Side-chain changes in a minibinder for a Nocardioides bruguierae protein

The site posed the problem of covering a nonpolar patch while accommodating the charged groups around it, which are costly to remove from water. It lay on a pyridoxamine 5'-phosphate oxidase family protein from Nocardioides bruguierae, and the binder was a helical miniprotein of 76 residues. All structures and effects on binding were computed, so they are plausible estimates and not measurements.

Target sequence: MRSTHACHQLDDAQCWAVLLEHDHGLTTLPGTTGTGTAVVPVGYAPLAPGVLAVRCPDPDLADGARLGARVTLELSGAGRSSSWTVLVSGVLRELEPDETGRWSDDVPSRGPVVTLHVDAVGGCEALLAQRGHEVLRPAS

Starting binder sequence: MSFEEELKELGEEIDEEVKEKGDFFDVMISKRKKVLRLAKEILQDPENKEKAQKVMKKHPGLQYYMETTLEILESQ

Predicted complex (target, then binder):
Amino acid sequence: MRSTHACHQLDDAQCWAVLLEHDHGLTTLPGTTGTGTAVVPVGYAPLAPGVLAVRCPDPDLADGARLGARVTLELSGAGRSSSWTVLVSGVLRELEPDETGRWSDDVPSRGPVVTLHVDAVGGCEALLAQRGHEVLRPAS
Amino acid sequence: MSFEEELKELGEEIDEEVKEKGDFFDVMISKRKKVLRLAKEILQDPENKEKAQKVMKKHPGLQYYMETTLEILESQ
Repeated sequence: MRSTHACHQLDDAQCWAVLLEHDHGLTTLPGTTGTGTAVVPVGYAPLAPGVLAVRCPDPDLADGARLGARVTLELSGAGRSSSWTVLVSGVLRELEPDETGRWSDDVPSRGPVVTLHVDAVGGCEALLAQRGHEVLRPAS
Repeated sequence: MSFEEELKELGEEIDEEVKEKGDFFDVMISKRKKVLRLAKEILQDPENKEKAQKVMKKHPGLQYYMETTLEILESQ
């Protein structure tokens, strides 16, 4: 049987469904020494439509939020028969106390939580171990 | 366990974890799957929405997280 279909693009709703079902990814961050872009693991949670709360121990995250850095958050995984990737592009901002502040004001914050204001999502799903060749196409 | 009982239990778990940890972000991560599942059950059955509002009034953390999740799901 001839099958060349290794990848299909995910639409925005599918990407958000994946985002809601997971809680960790890898994000780009500007380096503190100016040596280029680092990629670091982060935790995230949905805060509002198009907005994610993001946290990691790396202080460059808070620095990025203070500077309004543009970042890409990547999620990926594999199931029994497929792999998938979701990319999220947006701008970091500092957490605004009045948006989540009722909760933050009543409960001490434990670390640098920032917000990611999403302006684009994209993703793809690829079949595993089924082809003589693989075609991976990121969502456009 | 009924939808109302499960939702009440989740509200109590959130209240307890927030009090214990003092960090709502960790709660949002640790309870994500339950909140997401129950949010979908609310969207699937209008009777669940009415029941959920009654429970959520007693649990502000649950109310915030559930309403946020519903808003995101409905914006899809």

At the start, F25 in binder helix 2 lay against target G43, Y44, A53, V54, R55 and V113, while binder D23 and D26 formed salt bridges with target R55 and R110. Binder helix 4 covered target L20 and the stretch from P46 to P49. Each mutant was made from the running best, initially this design, and compared with it.

1. Changing F to L at position 24 and E to D at position 71 gave a poorer predicted binder. In helix 2, L24 still touched target W103, and in helix 4, D71 still touched target P49. Helix 4 gained contacts elsewhere, while binder R32 lost target P46. Leucine may have matched the flat tryptophan less well than an aromatic ring, but the contacts offered no clear explanation. Neither mutation was kept.

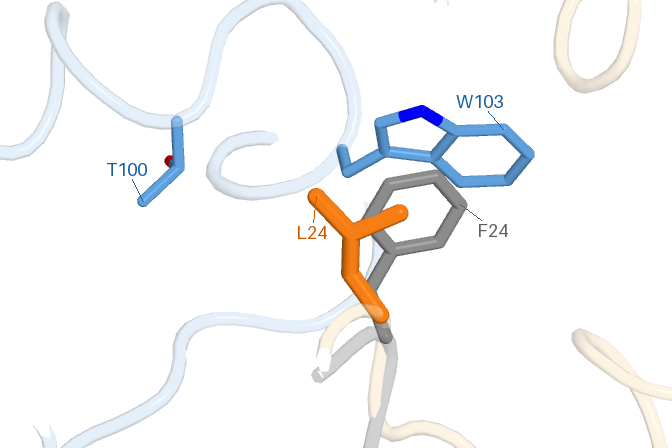
F to L at position 24, with the old side chain gray, the new one orange and target T100 and W103 blue. Each close-up shows one of several predicted models, with close polar atoms joined by dashes; some don't hold up in repeat predictions, and the text doesn't count them.

2. The mutant with F to Y at position 24 and T to F at position 69 was favored by the calculation. The ring at 24 moved from target W103 to R102. In helix 4, T69 had made no lasting contact, whereas F69 reached target L20 and P46, plausibly burying more nonpolar surface. Binder R32 also shifted its hydrogen bond from the backbone of target Y44 to that of E21. Both mutations entered the running best, their contributions unresolved.

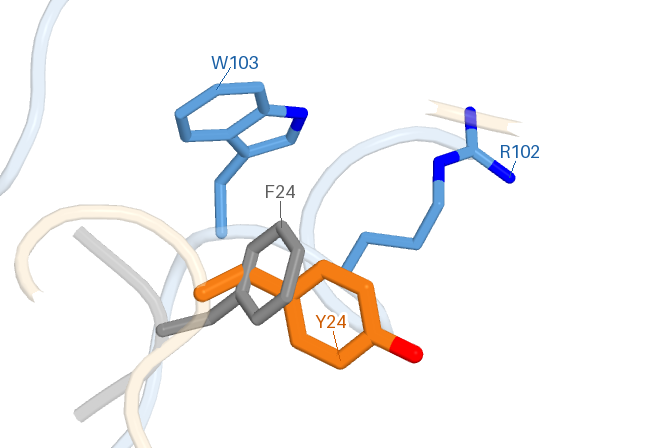
F to Y at position 24, beside target R102 and W103.

3. With Y to W at position 64 and Q to R at position 76, predicted binding was about the same. In the running best, Y64 of helix 4 lay against target R102 and W103 and hydrogen-bonded to W103 and the L47 backbone. W64 touched the same residues without those bonds, its larger ring perhaps compensating. At the binder's end, R76 kept target A13 but lost W16. The running best was unchanged.

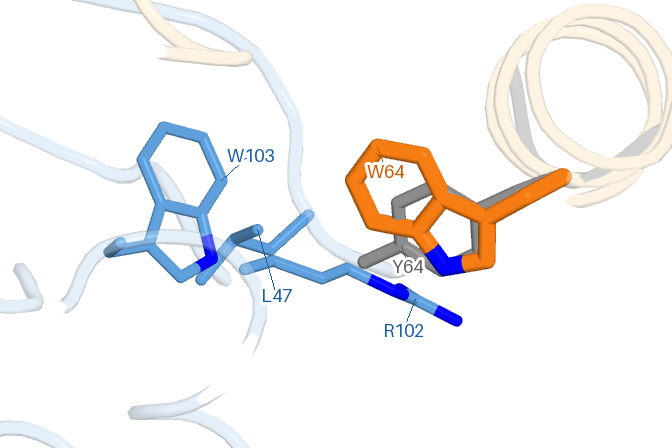
Y to W at position 64, with target L47, R102 and W103.

4. Mutating Y to I at position 65 and I to T at position 72, both in helix 4, was predicted to boost binding. Position 65 made no steady contact in either form. The smaller T72 retained target W16 and L20 but gave up A48 and P49. Elsewhere, binder Y24 gained a backbone-to-backbone hydrogen bond with target R102 and contact with W103, while binder D23 lost its salt bridge to target R55. The benefit may thus have come from the binder settling differently. Both mutations were carried forward.

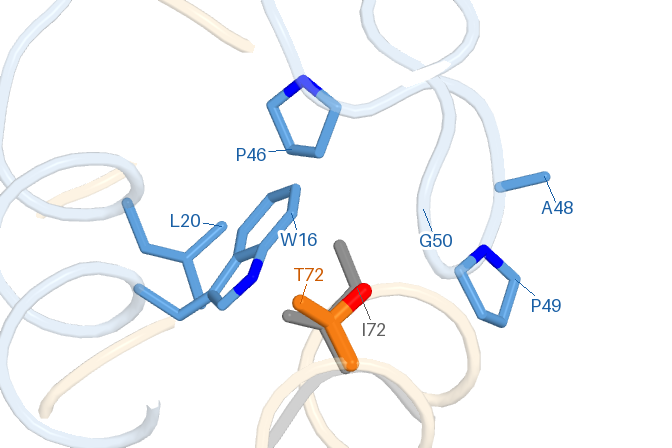
I to T at position 72, near target W16, L20, A48 and P49.

5. Predicted binding was much weaker after F to E at position 25 and R to Q at position 32, and the pair was discarded. In helix 2, F25 had covered the target's strands and W103, while R32 had bonded to the target E21 backbone and formed a salt bridge with target D23. The mutant could not be placed reliably. Burying a carboxylate in place of a ring, or losing the arginine's charge, could each have been costly.

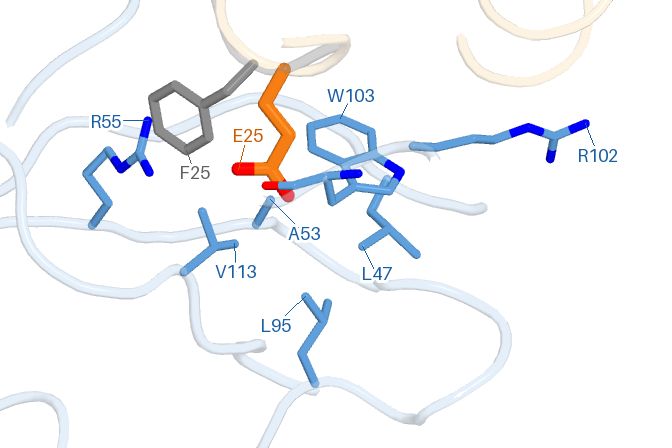
F to E at position 25, overlaid on the earlier pose near target A53, R55, W103 and V113.

6. The combination of E to K at position 4 and S to E at position 30 was far inferior by the score and was dropped. Neither E4 in helix 1 nor S30 in helix 2 had been in steady contact with the target, yet no dependable complex emerged. The contacts did not explain this result.

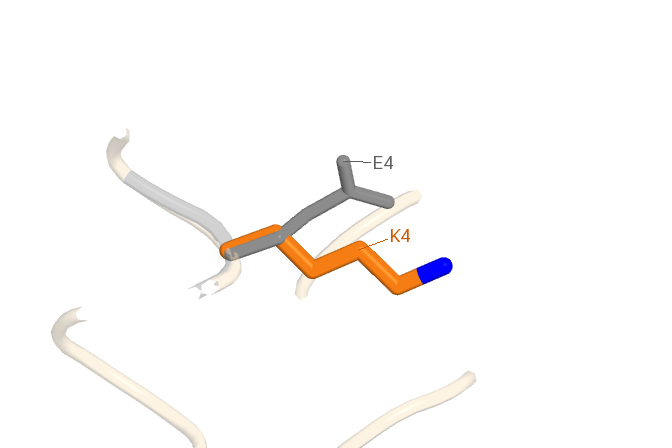
E to K at position 4, overlaid on the earlier pose, with no target residue close enough to draw.

7. Changing T to A at position 72 and L to Y at position 73 produced a much poorer predicted binder, which was not kept. Both original helix 4 residues had touched target L20, and T72 had also met W16. The mutant's placement was uncertain. Alanine may have covered too little of this patch, or tyrosine may have crowded it.

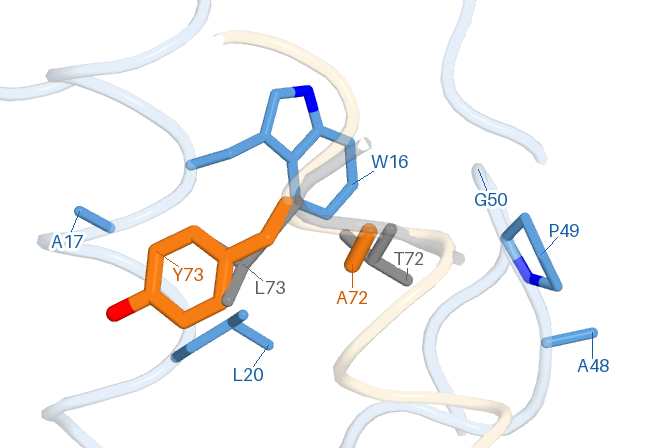
T to A at position 72 and L to Y at position 73, on the earlier pose near target W16 and L20.

8. The calculation strongly disfavored K to T at position 21, M to T at position 28 and I to K at position 29, so the running best stood. K21 in helix 1 had made no steady contact. In helix 2, M28 had spanned target A45, P46 and W103, and I29 had touched target D23. A short threonine probably could not match methionine's reach, although no trustworthy bound structure was available to show this.

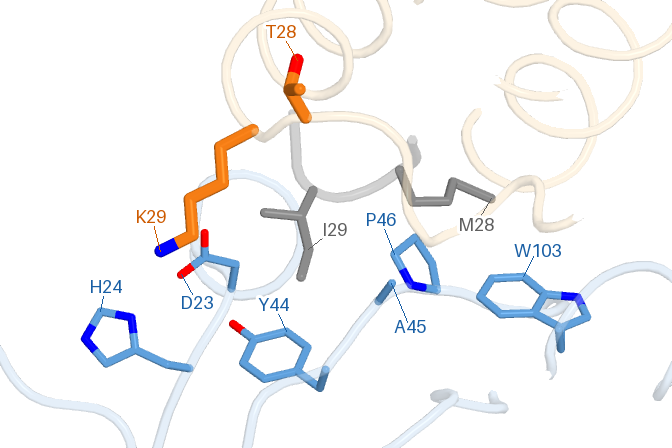
M to T at position 28 and I to K at position 29, on the earlier pose near target D23, A45, P46 and W103.

9. Together, D to E at position 26, R to G at position 32 and L to V at position 73 were predicted to diminish binding greatly, and none was retained. Binder D26 had paired with target R110, R32 with target D23, and L73 had rested on target L20. The new contacts could not be established. Glycine removed the arginine's bonding groups and may also have loosened helix 2.

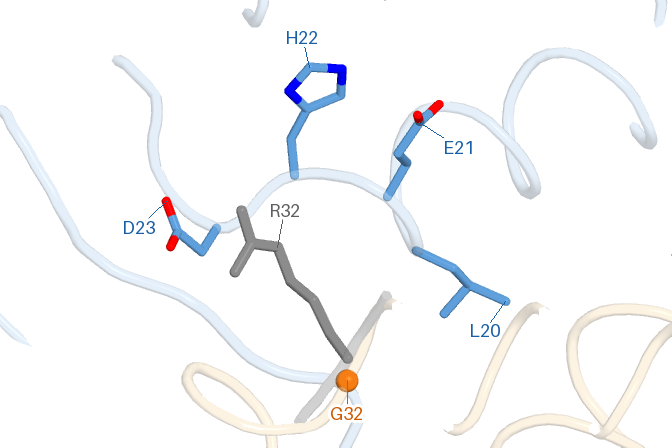
R to G at position 32, on the earlier pose beside target L20, E21, H22 and D23.

10. The mutant carrying F to Y at position 25 and I to M at position 29 was far inferior by the score and was set aside. F25 had been closely surrounded by target residues, and I29 had leaned on target D23. No reliable arrangement was found for the mutant. As with glutamate earlier, a polar group at 25 may have been poorly tolerated, though the methionine could also have contributed.

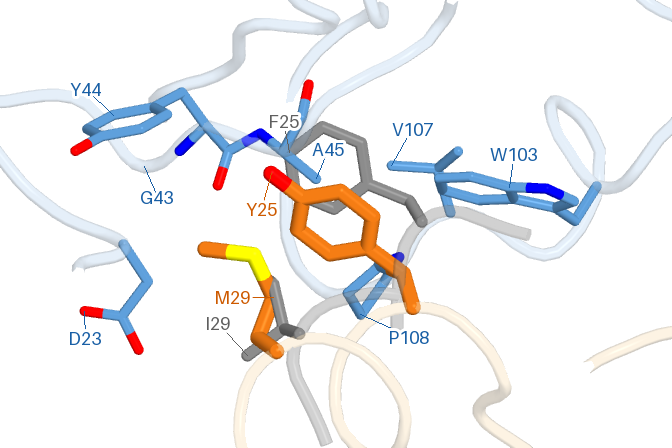
F to Y at position 25 and I to M at position 29, with target D23, G43, Y44 and W103.

11. With K to G at position 21, R to L at position 32 and E to A at position 71, predicted binding was far weaker, and the running best remained. K21 had lacked a steady partner, E71 had touched target P49, and R32 had engaged target E21, H22 and D23. Leucine could supply neither the hydrogen bond nor the salt bridge of arginine, one possible reason that the complex was left undefined.

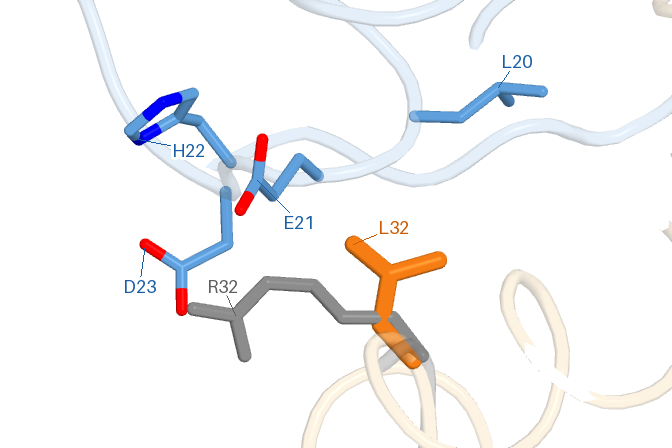
R to L at position 32, overlaid on the earlier pose by target E21, H22 and D23.

12. Mutating D to E at position 23 and L to A at position 73 gave a much poorer predicted binder, which was rejected. Binder D23, in the loop before helix 2, had paired with target R110 while lying near the like-charged target D105. With no convincing model of the complex, two readings remained: the longer acid may have upset this balance, or alanine may have uncovered target L20.

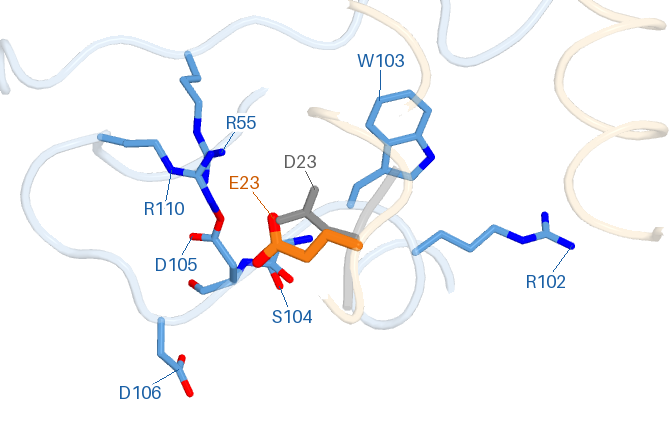
D to E at position 23, on the earlier pose near target R55, D105, D106 and R110.

13. Pairing D to E at position 23 with L to Y at position 73 was heavily disfavored by the calculation, and neither was adopted. The fate of the old contacts with target R110 and L20 could not be modelled with confidence. Both smaller and larger residues at 73 had now accompanied large losses, suggesting a close fit for leucine, although it was never changed alone.

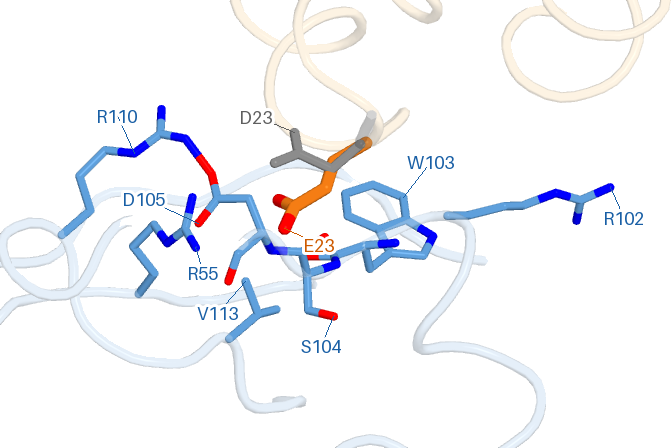
D to E at position 23, on the earlier pose near target R55, W103, D105 and R110.

14. Changing R to I at position 32 and L to A at position 36 was predicted to diminish binding sharply, leaving the running best in place. The original residues lay a turn apart in helix 2, where R32 had bonded to target E21 and D23, and L36 had covered target L20 and E21. The mutant had no well-defined bound position, perhaps because polar anchoring and nonpolar cover were reduced together.

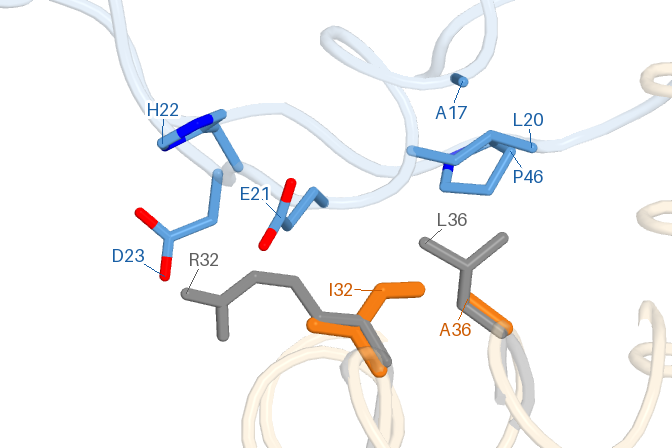
R to I at position 32 and L to A at position 36, on the earlier pose near target L20, E21 and D23.

15. The mutant with I to A at position 42, T to V at position 68 and Q to N at position 76 was a better predicted binder. Position 42 in helix 2 made no steady contact before or after. In helix 4, V68 kept target P46 and L47 and added A48; exchanging a hydroxyl for a methyl group plausibly suited this nonpolar strand. Terminal N76 kept target A13 and W16 and added D12. All three mutations joined the running best, with none individually credited.

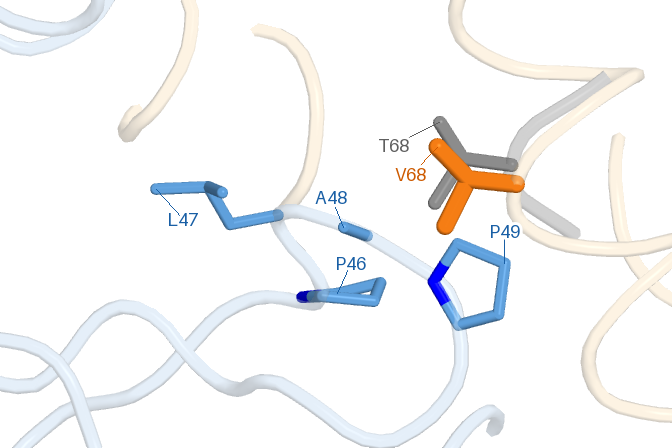
T to V at position 68, against target P46, L47, A48 and P49.

16. Predicted binding was weaker with Y to M at position 64 and F to Y at position 69, and both were discarded. M64 still touched target W103 but lost R102 and the hydrogen bonds to W103 and the L47 backbone. Y69 retained target L20 and P46, while binder R32 lost its packing against target E21. Since tryptophan at 64 had shed the same bonds without evident cost, losing the ring, or adding a hydroxyl at 69, seemed the likelier cause.

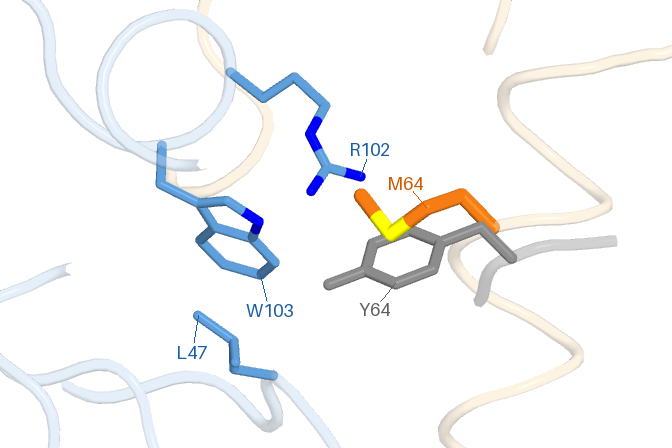
Y to M at position 64, with target L47, R102 and W103.

17. The combination of M to T at position 28 and L to V at position 36 was far inferior by the score and was not carried forward. M28 had reached target A45, P46 and W103, and L36 had reached target L20 and E21. No credible complex was obtained. Both replacements were shorter and branched near the backbone, which may have reduced packing and destabilized helix 2.

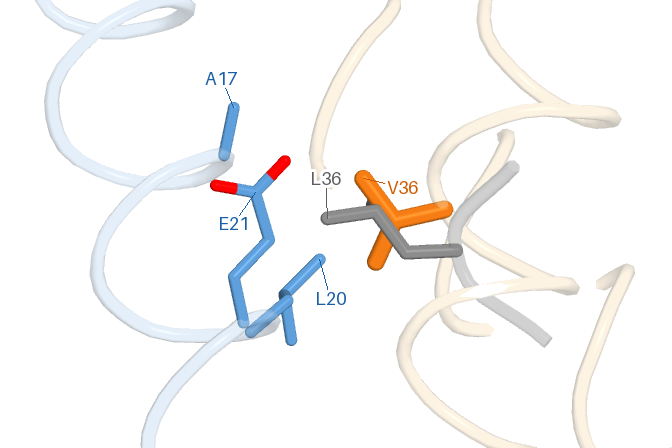
L to V at position 36, overlaid on the earlier pose by target A17, L20 and E21.

18. Mutating K to S at position 21, Y to R at position 24 and I to R at position 29 gave a far poorer predicted binder, which was not kept. Position 21 remained without steady contact. R24 formed a salt bridge with target D106, and R29 added one to the existing contact with target D23. However, the backbone bond from 24 to target R102 vanished, as did its packing on R102 and W103. Target W103 also lost its contact with binder F25 and its hydrogen bond with binder Y64. The new charge pairs apparently could not replace this aromatic cluster.

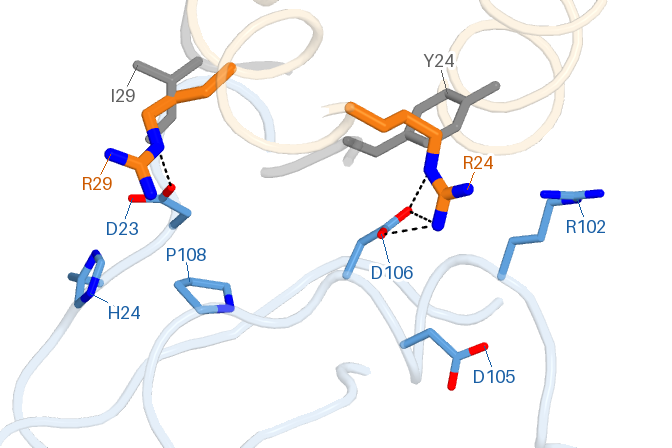
Y to R at position 24 and I to R at position 29, with the old binder laid onto the new pose near target D23, R102 and D106.

The best design overall was mutant 15, which combined its own mutations with those of mutants 2 and 4 and was a far better predicted binder than the start.

Final binder sequence: MSFEEELKELGEEIDEEVKEKGDYFDVMISKRKKVLRLAKEALQDPENKEKAQKVMKKHPGLQYIMEVFLETLESN

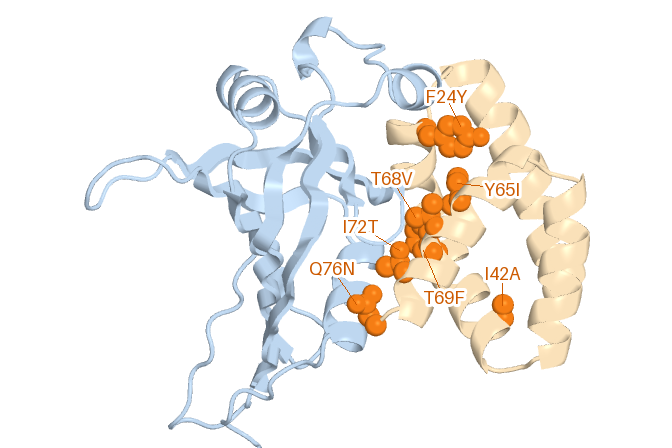
The whole final complex, with the target pale blue, the binder pale orange and side chains that differ from the start as orange spheres.

The predictions favored an interface carried by binder helices 2 and 4, although every mutant held several mutations and each single-position preference was therefore an inference. In helix 2, they favored phenylalanine at 25 against the target's strands, with an aromatic ring at 24 and methionine at 28 around target W103. Arginine at 32 suited target D23 and the E21 backbone, with isoleucine at 29 alongside, while aspartate at 26 paired with target R110 and leucine at 36 covered target L20. In helix 4, they favored an aromatic residue at 64, valine at 68, and phenylalanine at 69, threonine at 72 and leucine at 73 around target L20.

The predictions disfavored mutants that put polar groups at 25, removed the arginine at 32, shortened 28 or 36, resized 73, replaced isoleucine at 29 or lengthened the acids at 23 and 26. They also disfavored gaining salt bridges at the expense of the packing around target W103.